# Side-chain changes in an antibody Fv against a ubiquinone-binding protein

The binder covers a patch of a ubiquinone-binding protein from a Betaproteobacteria bacterium, where two loops and adjoining strand residues lie beside a helical stretch near the C terminus. All structures and effects on binding are computed, and none has been tested experimentally.

Target: MKHVIRSVFTPHSASKMYALVNDVASYSKFLPWCSGGEVIEASDTRMKARVDIAYLGIQQSFTTNNALQQDKQIDLALVSGPFSKLTGQWRFTQLGDVGCKVEFELNYAFEGVIGSLVSPVFDRIAATFVDAFVKRADELDIS

Starting binder: VH: QVQLQQSGTELKKPGASVKISCKATGYTSKGDTIEWIKQRPGHGLEWIGEILPYLGTTNYNENFKGKATFTANTSSNTVYMQLSSLTSEDSAVYYCARLGGRILNQYWGQGTLVTVSA VL: DIVMTQSQKFMSTSVGDRVSVTCKASQNIGIILAWYQEKPGQSPKTLIYSASKRASGVPDRFTGSASGTDFTLTITNVQSEDLAEYFCQQFLDLPSTFGGGTKLEIK

Structure prediction before any mutation:
Amino acid sequence: MKHVIRSVFTPHSASKMYALVNDVASYSKFLPWCSGGEVIEASDTRMKARVDIAYLGIQQSFTTNNALQQDKQIDLALVSGPFSKLTGQWRFTQLGDVGCKVEFELNYAFEGVIGSLVSPVFDRIAATFVDAFVKRADELDIS
Amino acid sequence: QVQLQQSGTELKKPGASVKISCKATGYTSKGDTIEWIKQRPGHGLEWIGEILPYLGTTNYNENFKGKATFTANTSSNTVYMQLSSLTSEDSAVYYCARLGGRILNQYWGQGTLVTVSA
Amino acid sequence: DIVMTQSQKFMSTSVGDRVSVTCKASQNIGIILAWYQEKPGQSPKTLIYSASKRASGVPDRFTGSASGTDFTLTITNVQSEDLAEYFCQQFLDLPSTFGGGTKLEIK
């Protein structure tokens, strides 16, 4: 079982950061490891989405069910993929007019032969999640 | 075709620092990392660490933490490695190499000789 | 750390021969391995990536293969310009690690 916790402060609003994290279809435009993303089903409170990974010679896909709290929180649970376990949470806390706090927590495990190859690659990817979304927010403000 | 151009030979005294540049030309992508490698006769090749210039994230070999520091200037497609508190053990050829995030094809710079002597 | 072992430090061969350079990983690395050629006075060049794919401009007499944790660089129809040291590298897990190298001499 791996456990990733990351917390950052950003000058971007909670609404903007939430929208970026929730826009799975656009992930491949800016996430270096992401080769595709698809929203399978969506409502105001739920999203089922697939993320495709192509990084360091590994190609894998995983699907999550996400519980949505607009501009505040996204809870992730595994539907399918190479993980034996995957849960996660994004939290976005608006800080007046100066930005927001973005908190990310991820718990995951892999089993079997494929797990020994995928786990090191995913560990590298997980370490960059928050930074990649903050970088994307910065890029969109400049352009 | 990606090409990497490193800065030239350095002669340094013990206790000094040195900063080696590595400029990428040609197409690069956001997932590409720059690795730094040390080569001494009789010691083979040692991975010093890596930087992902797009995000500024770094990973260091534990043996080089406190010795090596990576930085990047993305507007010039250049990364830097600084070596601090030089000793004779730091005398080596240092390579930068580009590793593609999606395609594992790696390109090497020409190397930078650093000589540390009193 | 993953240890990469090249058990033969020196090999001697003749033009036209077939030679195999071996590299063993201390644990499963899949195909996340590269082979490099370092000629005297030159920087390393990538020959093979993803264990078996030739880099651009590499002659097809260079082939890479894998069986479990055993990796092989095979050179057929050896040429005089193949005089070099050959290294493997894994970059699945950090720190990335290199084999100790194999020096190939041509008679």
């Amino acid at each position: 079982m791996k456990h990733v916790i990351r917390s950052v402060f950003t000058p971007h609003s909670a609404s903007k950061m939430y929208a970026l994290v929730n826009d799975v279809a656009s992930y491949s435009k800016f996430l270096p490891w992401c080769s595709g993303g698809e929203v399978i089903e969506a409502s105001d409170t739920r999203m089922k989405a697939r993320v495709d990974i192509a990084y360091l010679g590994i190609q894998q896909s995983f699907t999550t069910n996400n519980a949505l709290q607009q501009d505040k929180q996204i809870d992730l649970a595994l539907v399918s993929g190479p993980f034996s376990k995957l849960t996660g949470q994004w939290r976005f806390t608006q800080l007046g007019d100066v930005g927001c706090k973005v908190e990310f927590e991820l718990n995951y495990a892999f089993e079997g032969v494929i797990g020994s190859l995928v786990s090191p690659v995913f560990d590298r990817i997980a370490a960059t999640f928050v930074d990649a979304f903050v970088k994307r927010a910065d890029e969109l403000d400049i352009s | 075709q990606v090409q990497l151009q490193q800065s030239g030979t350095e002669l340094k005294k013990p206790g000094a620092s040195v900063k080696i540049s590595c400029k990428a030309t040609g197409y690069t992508s956001k997932g590409d990392t720059i690795e730094w490698i040390k080569q001494r006769p009789g010691h083979g090749l040692e991975w010093i660490g890596e930087i992902l210039p797009y995000l500024g994230t770094t990973n260091y070999n534990e043996n080089f933490k406190g010795k090596a520091t990576f930085t990047a200037n993305t507007s010039s497609n250049t990364v830097y490695m600084q070596l601090s508190s030089l000793t004779s053990e730091d005398s080596a050829v240092y390579y930068c190499a580009r590793l593609g995030g999606r395609i594992l094809n790696q390109y090497w710079g020409q190397g930078t000789l650093v000589t540390v002597s009193a | 750390d993953i240890v990469m072992t090249q058990s033969q430090k020196f090999m001697s061969t003749s033009v036209g021969d077939r030679v195999s350079v071996t590299c063993k990983a201390s644990q499963n690395i899949g195909i996340i391995l590269a082979w490099y050629q370092e000629k005297p006075g030159q920087s390393p060049k990538t020959l093979i990536y993803s264990a078996s794919k030739r880099a651009s401009g590499v002659p097809d007499r260079f082939t890479g293969s894998a069986s479990g944790t055993d990796f092989t660089l095979t050179i057929t129809n050896v040429q005089s310009e193949d005089l070099a040291e050959y290294f493997c590298q894994q970059f699945l897990d950090l720190p990335s690690t290199f084999g100790g190298g194999t020096k190939l001499e041509i008679k």

Numbering is sequential along each chain, and binder residues are labelled heavy-chain or light-chain. The loops include target P32 and L56, and the helical surface runs from target V113 to E139. Each step is compared with the reference, the best design so far, which is initially the starting binder.

## The target loops and neighboring helix

Step 1 changes heavy-chain R to W at position 102 and L to Q at 104, with light-chain I to Y at 32 and L to Q at 92. Introduced into the reference, these produce a large predicted loss in binding, and no reliable pose emerges. The original arginine hydrogen-bonds to the backbone of target P32 and C34, while the leucines cover target L56, L117 and P120. Disrupting both kinds of contact may be responsible.

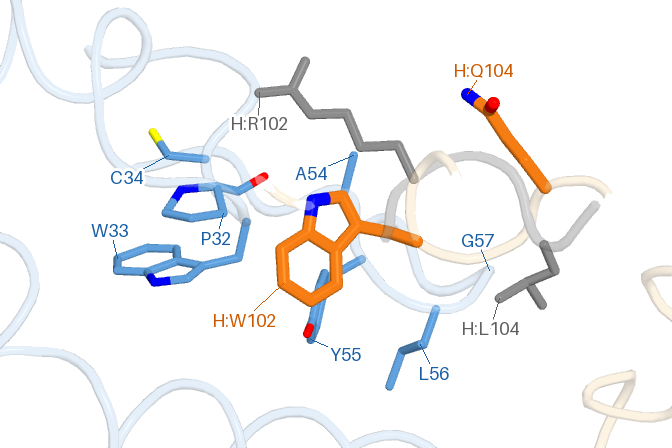
Heavy-chain R to W at 102 and L to Q at 104, overlaid on the reference pose near target P32, C34 and L56, with old side chains gray, new ones orange and target residues blue. Dashes in these pictures mark polar contacts in a single prediction; some don't hold up in repeat predictions, and the text doesn't count them.

Step 2 places heavy-chain K to P at position 30 and light-chain I to L at 32 on the binder; predicted affinity decreases. The leucine sits more closely against target L56 and I58, but proline gives up the lysine's salt bridge to target E139, which may matter more.

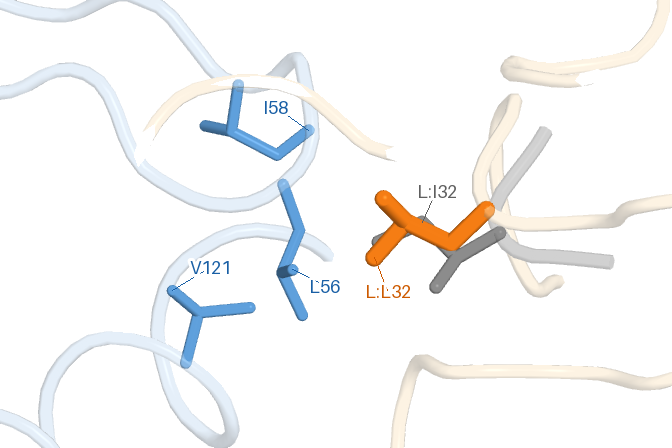
Light-chain I to L at 32, beside target L56 and I58.

In step 3, heavy-chain Y to I at position 54 with light-chain G to R at 30 greatly weakens predicted binding, leaving the pose uncertain. The tyrosine rests against target P32, K135 and E139 and hydrogen-bonds to E139. Isoleucine has neither its ring nor its donor, and arginine may fit poorly near target L117.

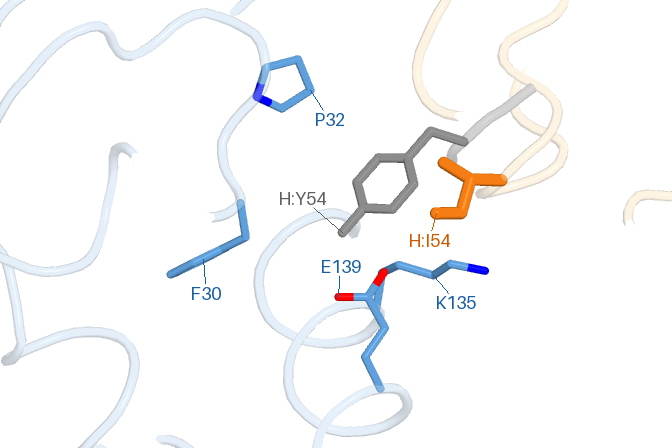
Heavy-chain Y to I at 54, overlaid on the reference pose near target P32, K135 and E139.

Step 4 changes heavy-chain Y to W at position 54, L to I at 55 and L to M at 104, with light-chain D to I at 93. This form is predicted to grip the target more tightly. Tryptophan keeps the hydrogen bond to target E139 and reaches A132, heavy-chain I55 lies against target T128, D131 and K135, and methionine still covers target L56. Light-chain I93 settles onto target P120, which aspartate only grazes. Better nonpolar coverage is a plausible cause, though no change is isolated. All four carry forward as the new reference.

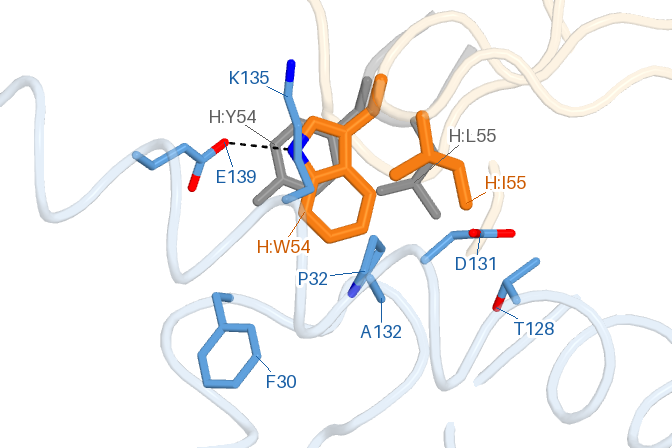
Heavy-chain Y to W at 54 and L to I at 55, among target P32, T128, A132, K135 and E139.

## The helical face and its margins

Step 5, heavy-chain I to E at position 55 and G to P at 101 with light-chain N to T at 28 and I to F at 93, is expected to lower affinity. Glutamate loses contact with target K135 and brings a like charge beside D131, while threonine withdraws from target L117. These effects may outweigh proline's new contact with target Y55. Phenylalanine remains on target P120.

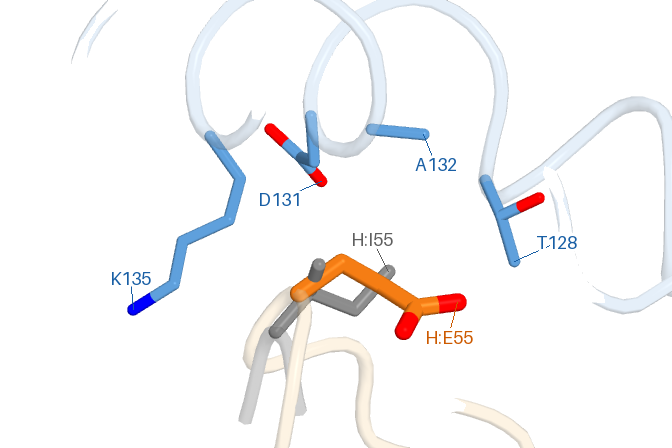
Heavy-chain I to E at 55, near target T128, D131 and K135.

Compared with the reference, the step 6 binder, carrying heavy-chain L to D at position 52, T to D at 57 and G to R at 101 with light-chain G to E at 30, shows a large predicted loss of affinity. No dependable pose results. Acidic groups near target T128, D131 and L117 may be poorly accommodated, as may arginine where glycine pairs with the target L56 backbone.

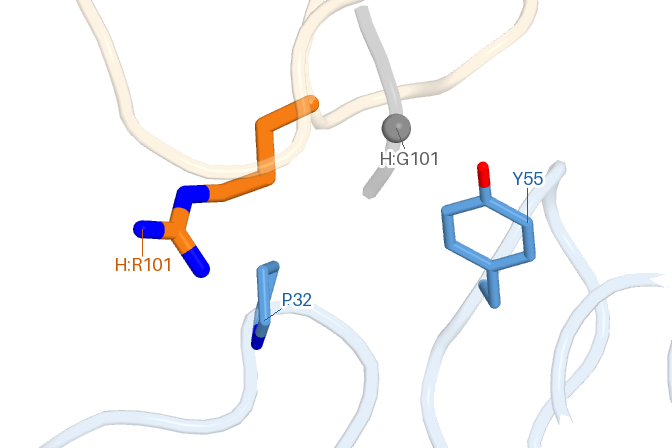
Heavy-chain G to R at 101, overlaid on the reference pose near target P32 and Y55.

Step 7 introduces heavy-chain G to K at position 31 and L to I at 52, with light-chain G to D at 30 and L to I at 94, producing a predicted loss in binding. Lysine reaches target P32 and the S28 backbone, but heavy-chain W54 and R102 both lose their contacts with P32, suggesting displacement. Aspartate meets nonpolar target L117, while the isoleucines largely preserve earlier contacts.

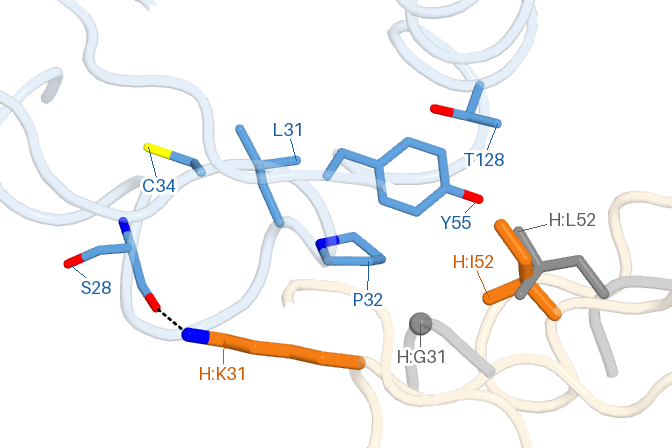
Heavy-chain G to K at 31 and L to I at 52, near target S28, P32 and T128.

Step 8 combines heavy-chain K to R at position 30, G to Y at 31 and G to Q at 101 with light-chain G to R at 30; predicted affinity decreases sharply. Three glycines close to the target gain bulky side chains. Crowding is possible, but the pose is too uncertain to show it.

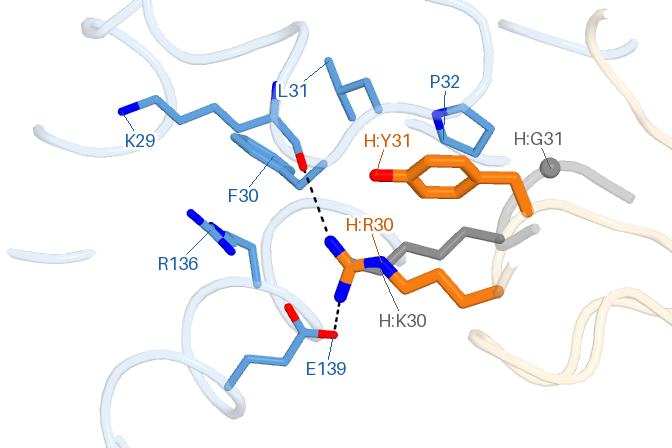
Heavy-chain K to R at 30 and G to Y at 31, near target P32, R136 and E139.

In step 9, heavy-chain K to L at position 30, W to D at 54 and G to M at 101 with light-chain I to Y at 93 greatly weakens predicted binding. Both the salt bridge and the hydrogen bond to target E139 disappear, along with the tryptophan's broad packing. New contacts from leucine to target F30, methionine to target Y55 and tyrosine to target S116 apparently cannot compensate.

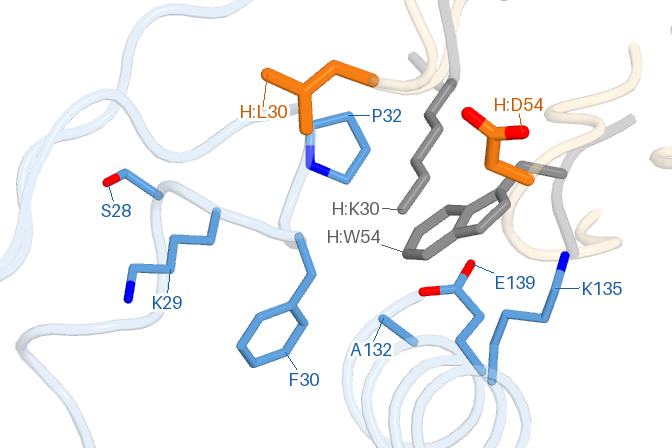
Heavy-chain W to D at 54 and K to L at 30, near target F30, K135 and E139.

## The loop backbone and the surface around target P120

The step 10 form, with heavy-chain R to F at position 102 and light-chain L to W at 94, is predicted to grip far less tightly. Phenylalanine touches target A54 but cannot donate arginine's hydrogen bonds to the P32 and C34 backbone. Tryptophan stays on target R124, yet light-chain L92 leaves target L117. Either loss could contribute.

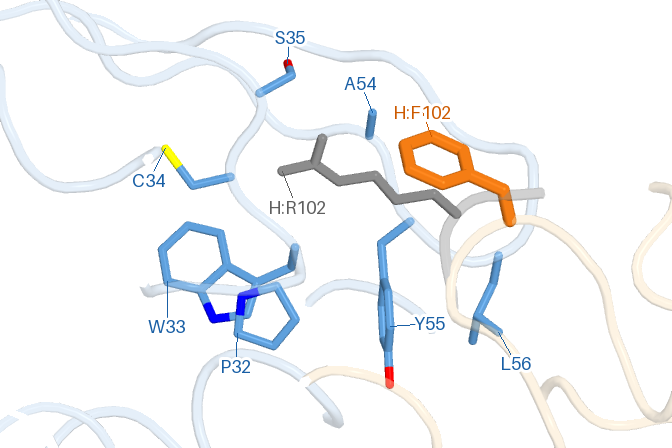
Heavy-chain R to F at 102, near target P32, C34 and A54.

Step 11, heavy-chain W to Y at position 54, G to D at 100 and M to L at 104 with light-chain I to L at 32, is expected to leave affinity about intact. Tyrosine keeps the hydrogen bond to target E139, both leucines contact target L56, and aspartate makes no lasting contact. Positions 54 and 104 thus seem to tolerate their original residues. The reference is retained.

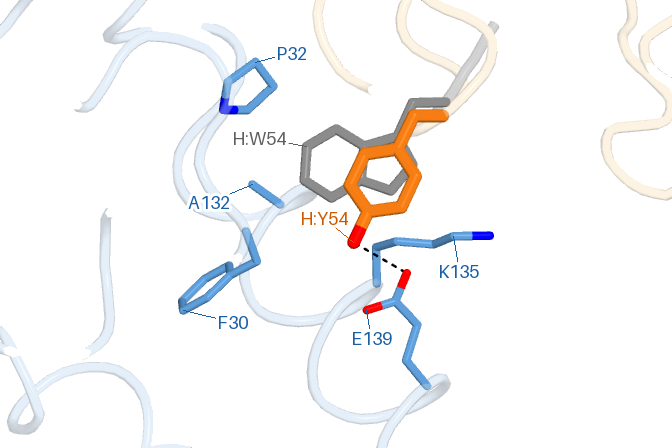
Heavy-chain W to Y at 54, near target K135 and E139.

Against the reference, the step 12 binder, carrying heavy-chain W to Y at position 54, I to N at 55 and R to V at 102 with light-chain G to I at 30, shows a large predicted loss of affinity. Its pose is unresolved. Since step 11 accommodates tyrosine, likelier causes are lost backbone bonds at 102, poorer helix packing at 55 or bulk near target L117.

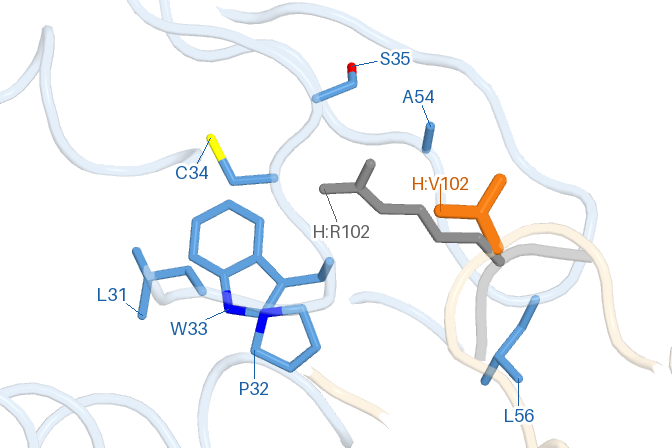
Heavy-chain R to V at 102, overlaid on the reference pose near target P32 and C34.

Step 13 introduces light-chain F to M at position 91 and I to F at 93, producing a predicted gain in binding. Phenylalanine keeps the contact with target P120, while position 91 loses its backbone hydrogen bond to target R124. Elsewhere, heavy-chain E50 forms a salt bridge with R124 and the heavy-chain G31 backbone bonds to target Y55, though light-chain N28 leaves target L117. The local contacts do not explain the gain, which may reflect a resettled interface. This design becomes the reference.

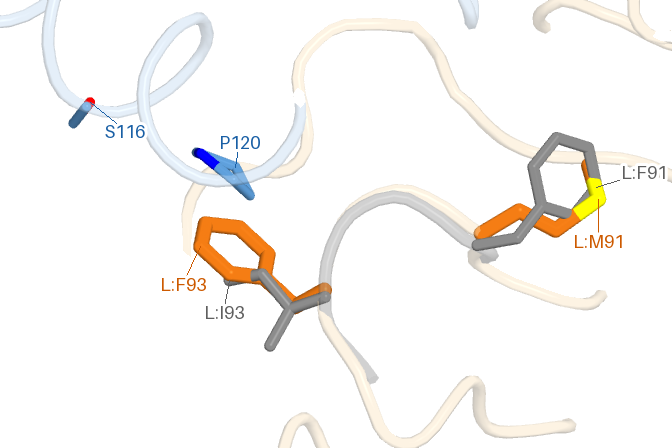
Light-chain F to M at 91 and I to F at 93, with target S116 and P120.

Step 14 places heavy-chain R to A at position 102 and light-chain F to H at 93 on the binder; predicted affinity decreases. Alanine forfeits hydrogen bonds to the backbone of target P32, C34 and now also A54. The more polar histidine only brushes target P120, so both changes may contribute.

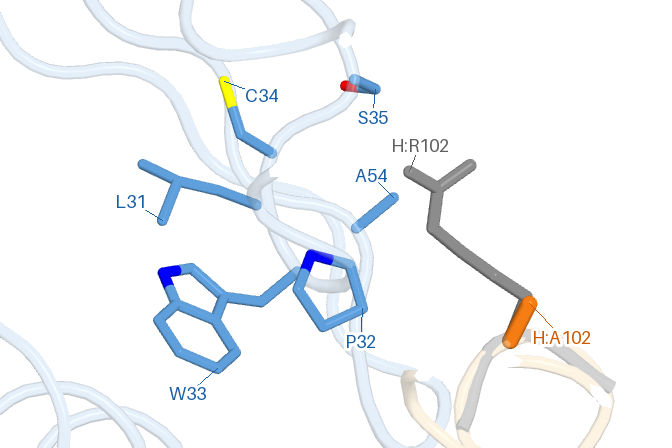
Heavy-chain R to A at 102, near target P32, C34 and A54.

In step 15, heavy-chain T to S at position 33 and I to V at 55 with light-chain F to Y at 93 and L to A at 94 greatly weakens predicted binding. Alanine no longer reaches target R124, and valine trades target K135 for A132. Serine makes little contact, and tyrosine stays on target P120 while bonding to the S116 backbone. Reduced helix coverage is a plausible cause.

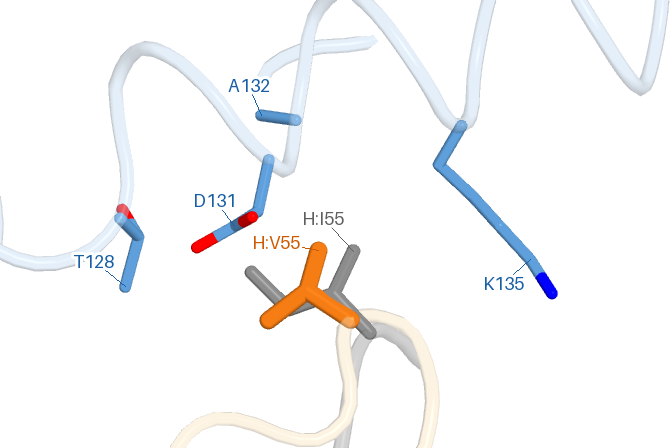
Heavy-chain I to V at 55, near target T128, D131, A132 and K135.

The step 16 form, with heavy-chain I to V at position 55, G to V at 101 and R to K at 102 plus light-chain L to M at 92, is predicted to grip far less tightly and has no reliable pose. Lysine keeps the charge but lacks arginine's spread of hydrogen-bond donors. The other changes could disturb contacts with target K135, L56 and L117.

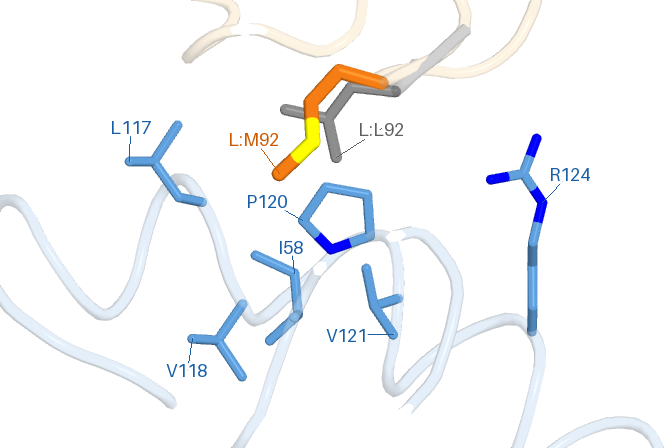
Light-chain L to M at 92, near target L117, P120 and R124.

## The whole interface

The best design comes from step 13, with a confidently modelled interface and far better predicted binding than the start. It carries heavy-chain W54, I55 and M104 and light-chain M91 and F93.

Final binder: VH: QVQLQQSGTELKKPGASVKISCKATGYTSKGDTIEWIKQRPGHGLEWIGEILPWIGTTNYNENFKGKATFTANTSSNTVYMQLSSLTSEDSAVYYCARLGGRIMNQYWGQGTLVTVSA VL: DIVMTQSQKFMSTSVGDRVSVTCKASQNIGIILAWYQEKPGQSPKTLIYSASKRASGVPDRFTGSASGTDFTLTITNVQSEDLAEYFCQQMLFLPSTFGGGTKLEIK

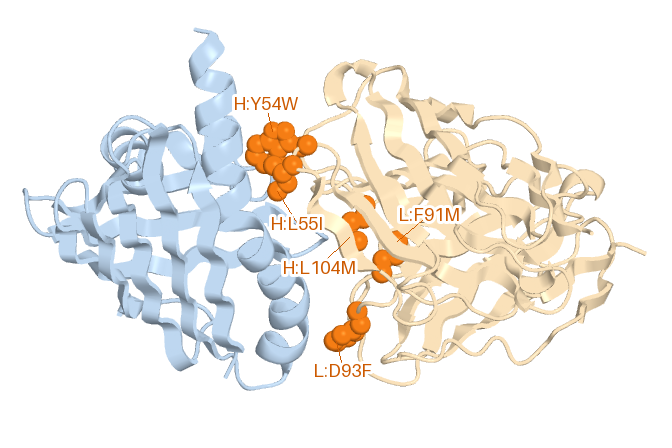
The final complex, with the target pale blue, the binder pale orange and side chains that differ from the start as orange spheres.

Because changes come in groups, individual preferences remain inferences. At the target loops, the predictions favor heavy-chain arginine at 102 to bond with exposed backbone, glycine at 101, and methionine or leucine at 104 over target L56. Near target E139, they favor heavy-chain lysine at 30 and a hydrogen-bonding aromatic, tryptophan or tyrosine, at 54.

Along the helical face, they favor nonpolar side chains: heavy-chain isoleucine at 55, light-chain leucines at 92 and 94, and light-chain phenylalanine at 93 over target P120, paired with methionine at 91. Heavy-chain E50 supplies a counter-charge for target R124. The predictions disfavor replacing heavy-chain R102, adding side chains to heavy-chain G31 or G101 or light-chain G30, and placing acidic groups beside target D131 or L117.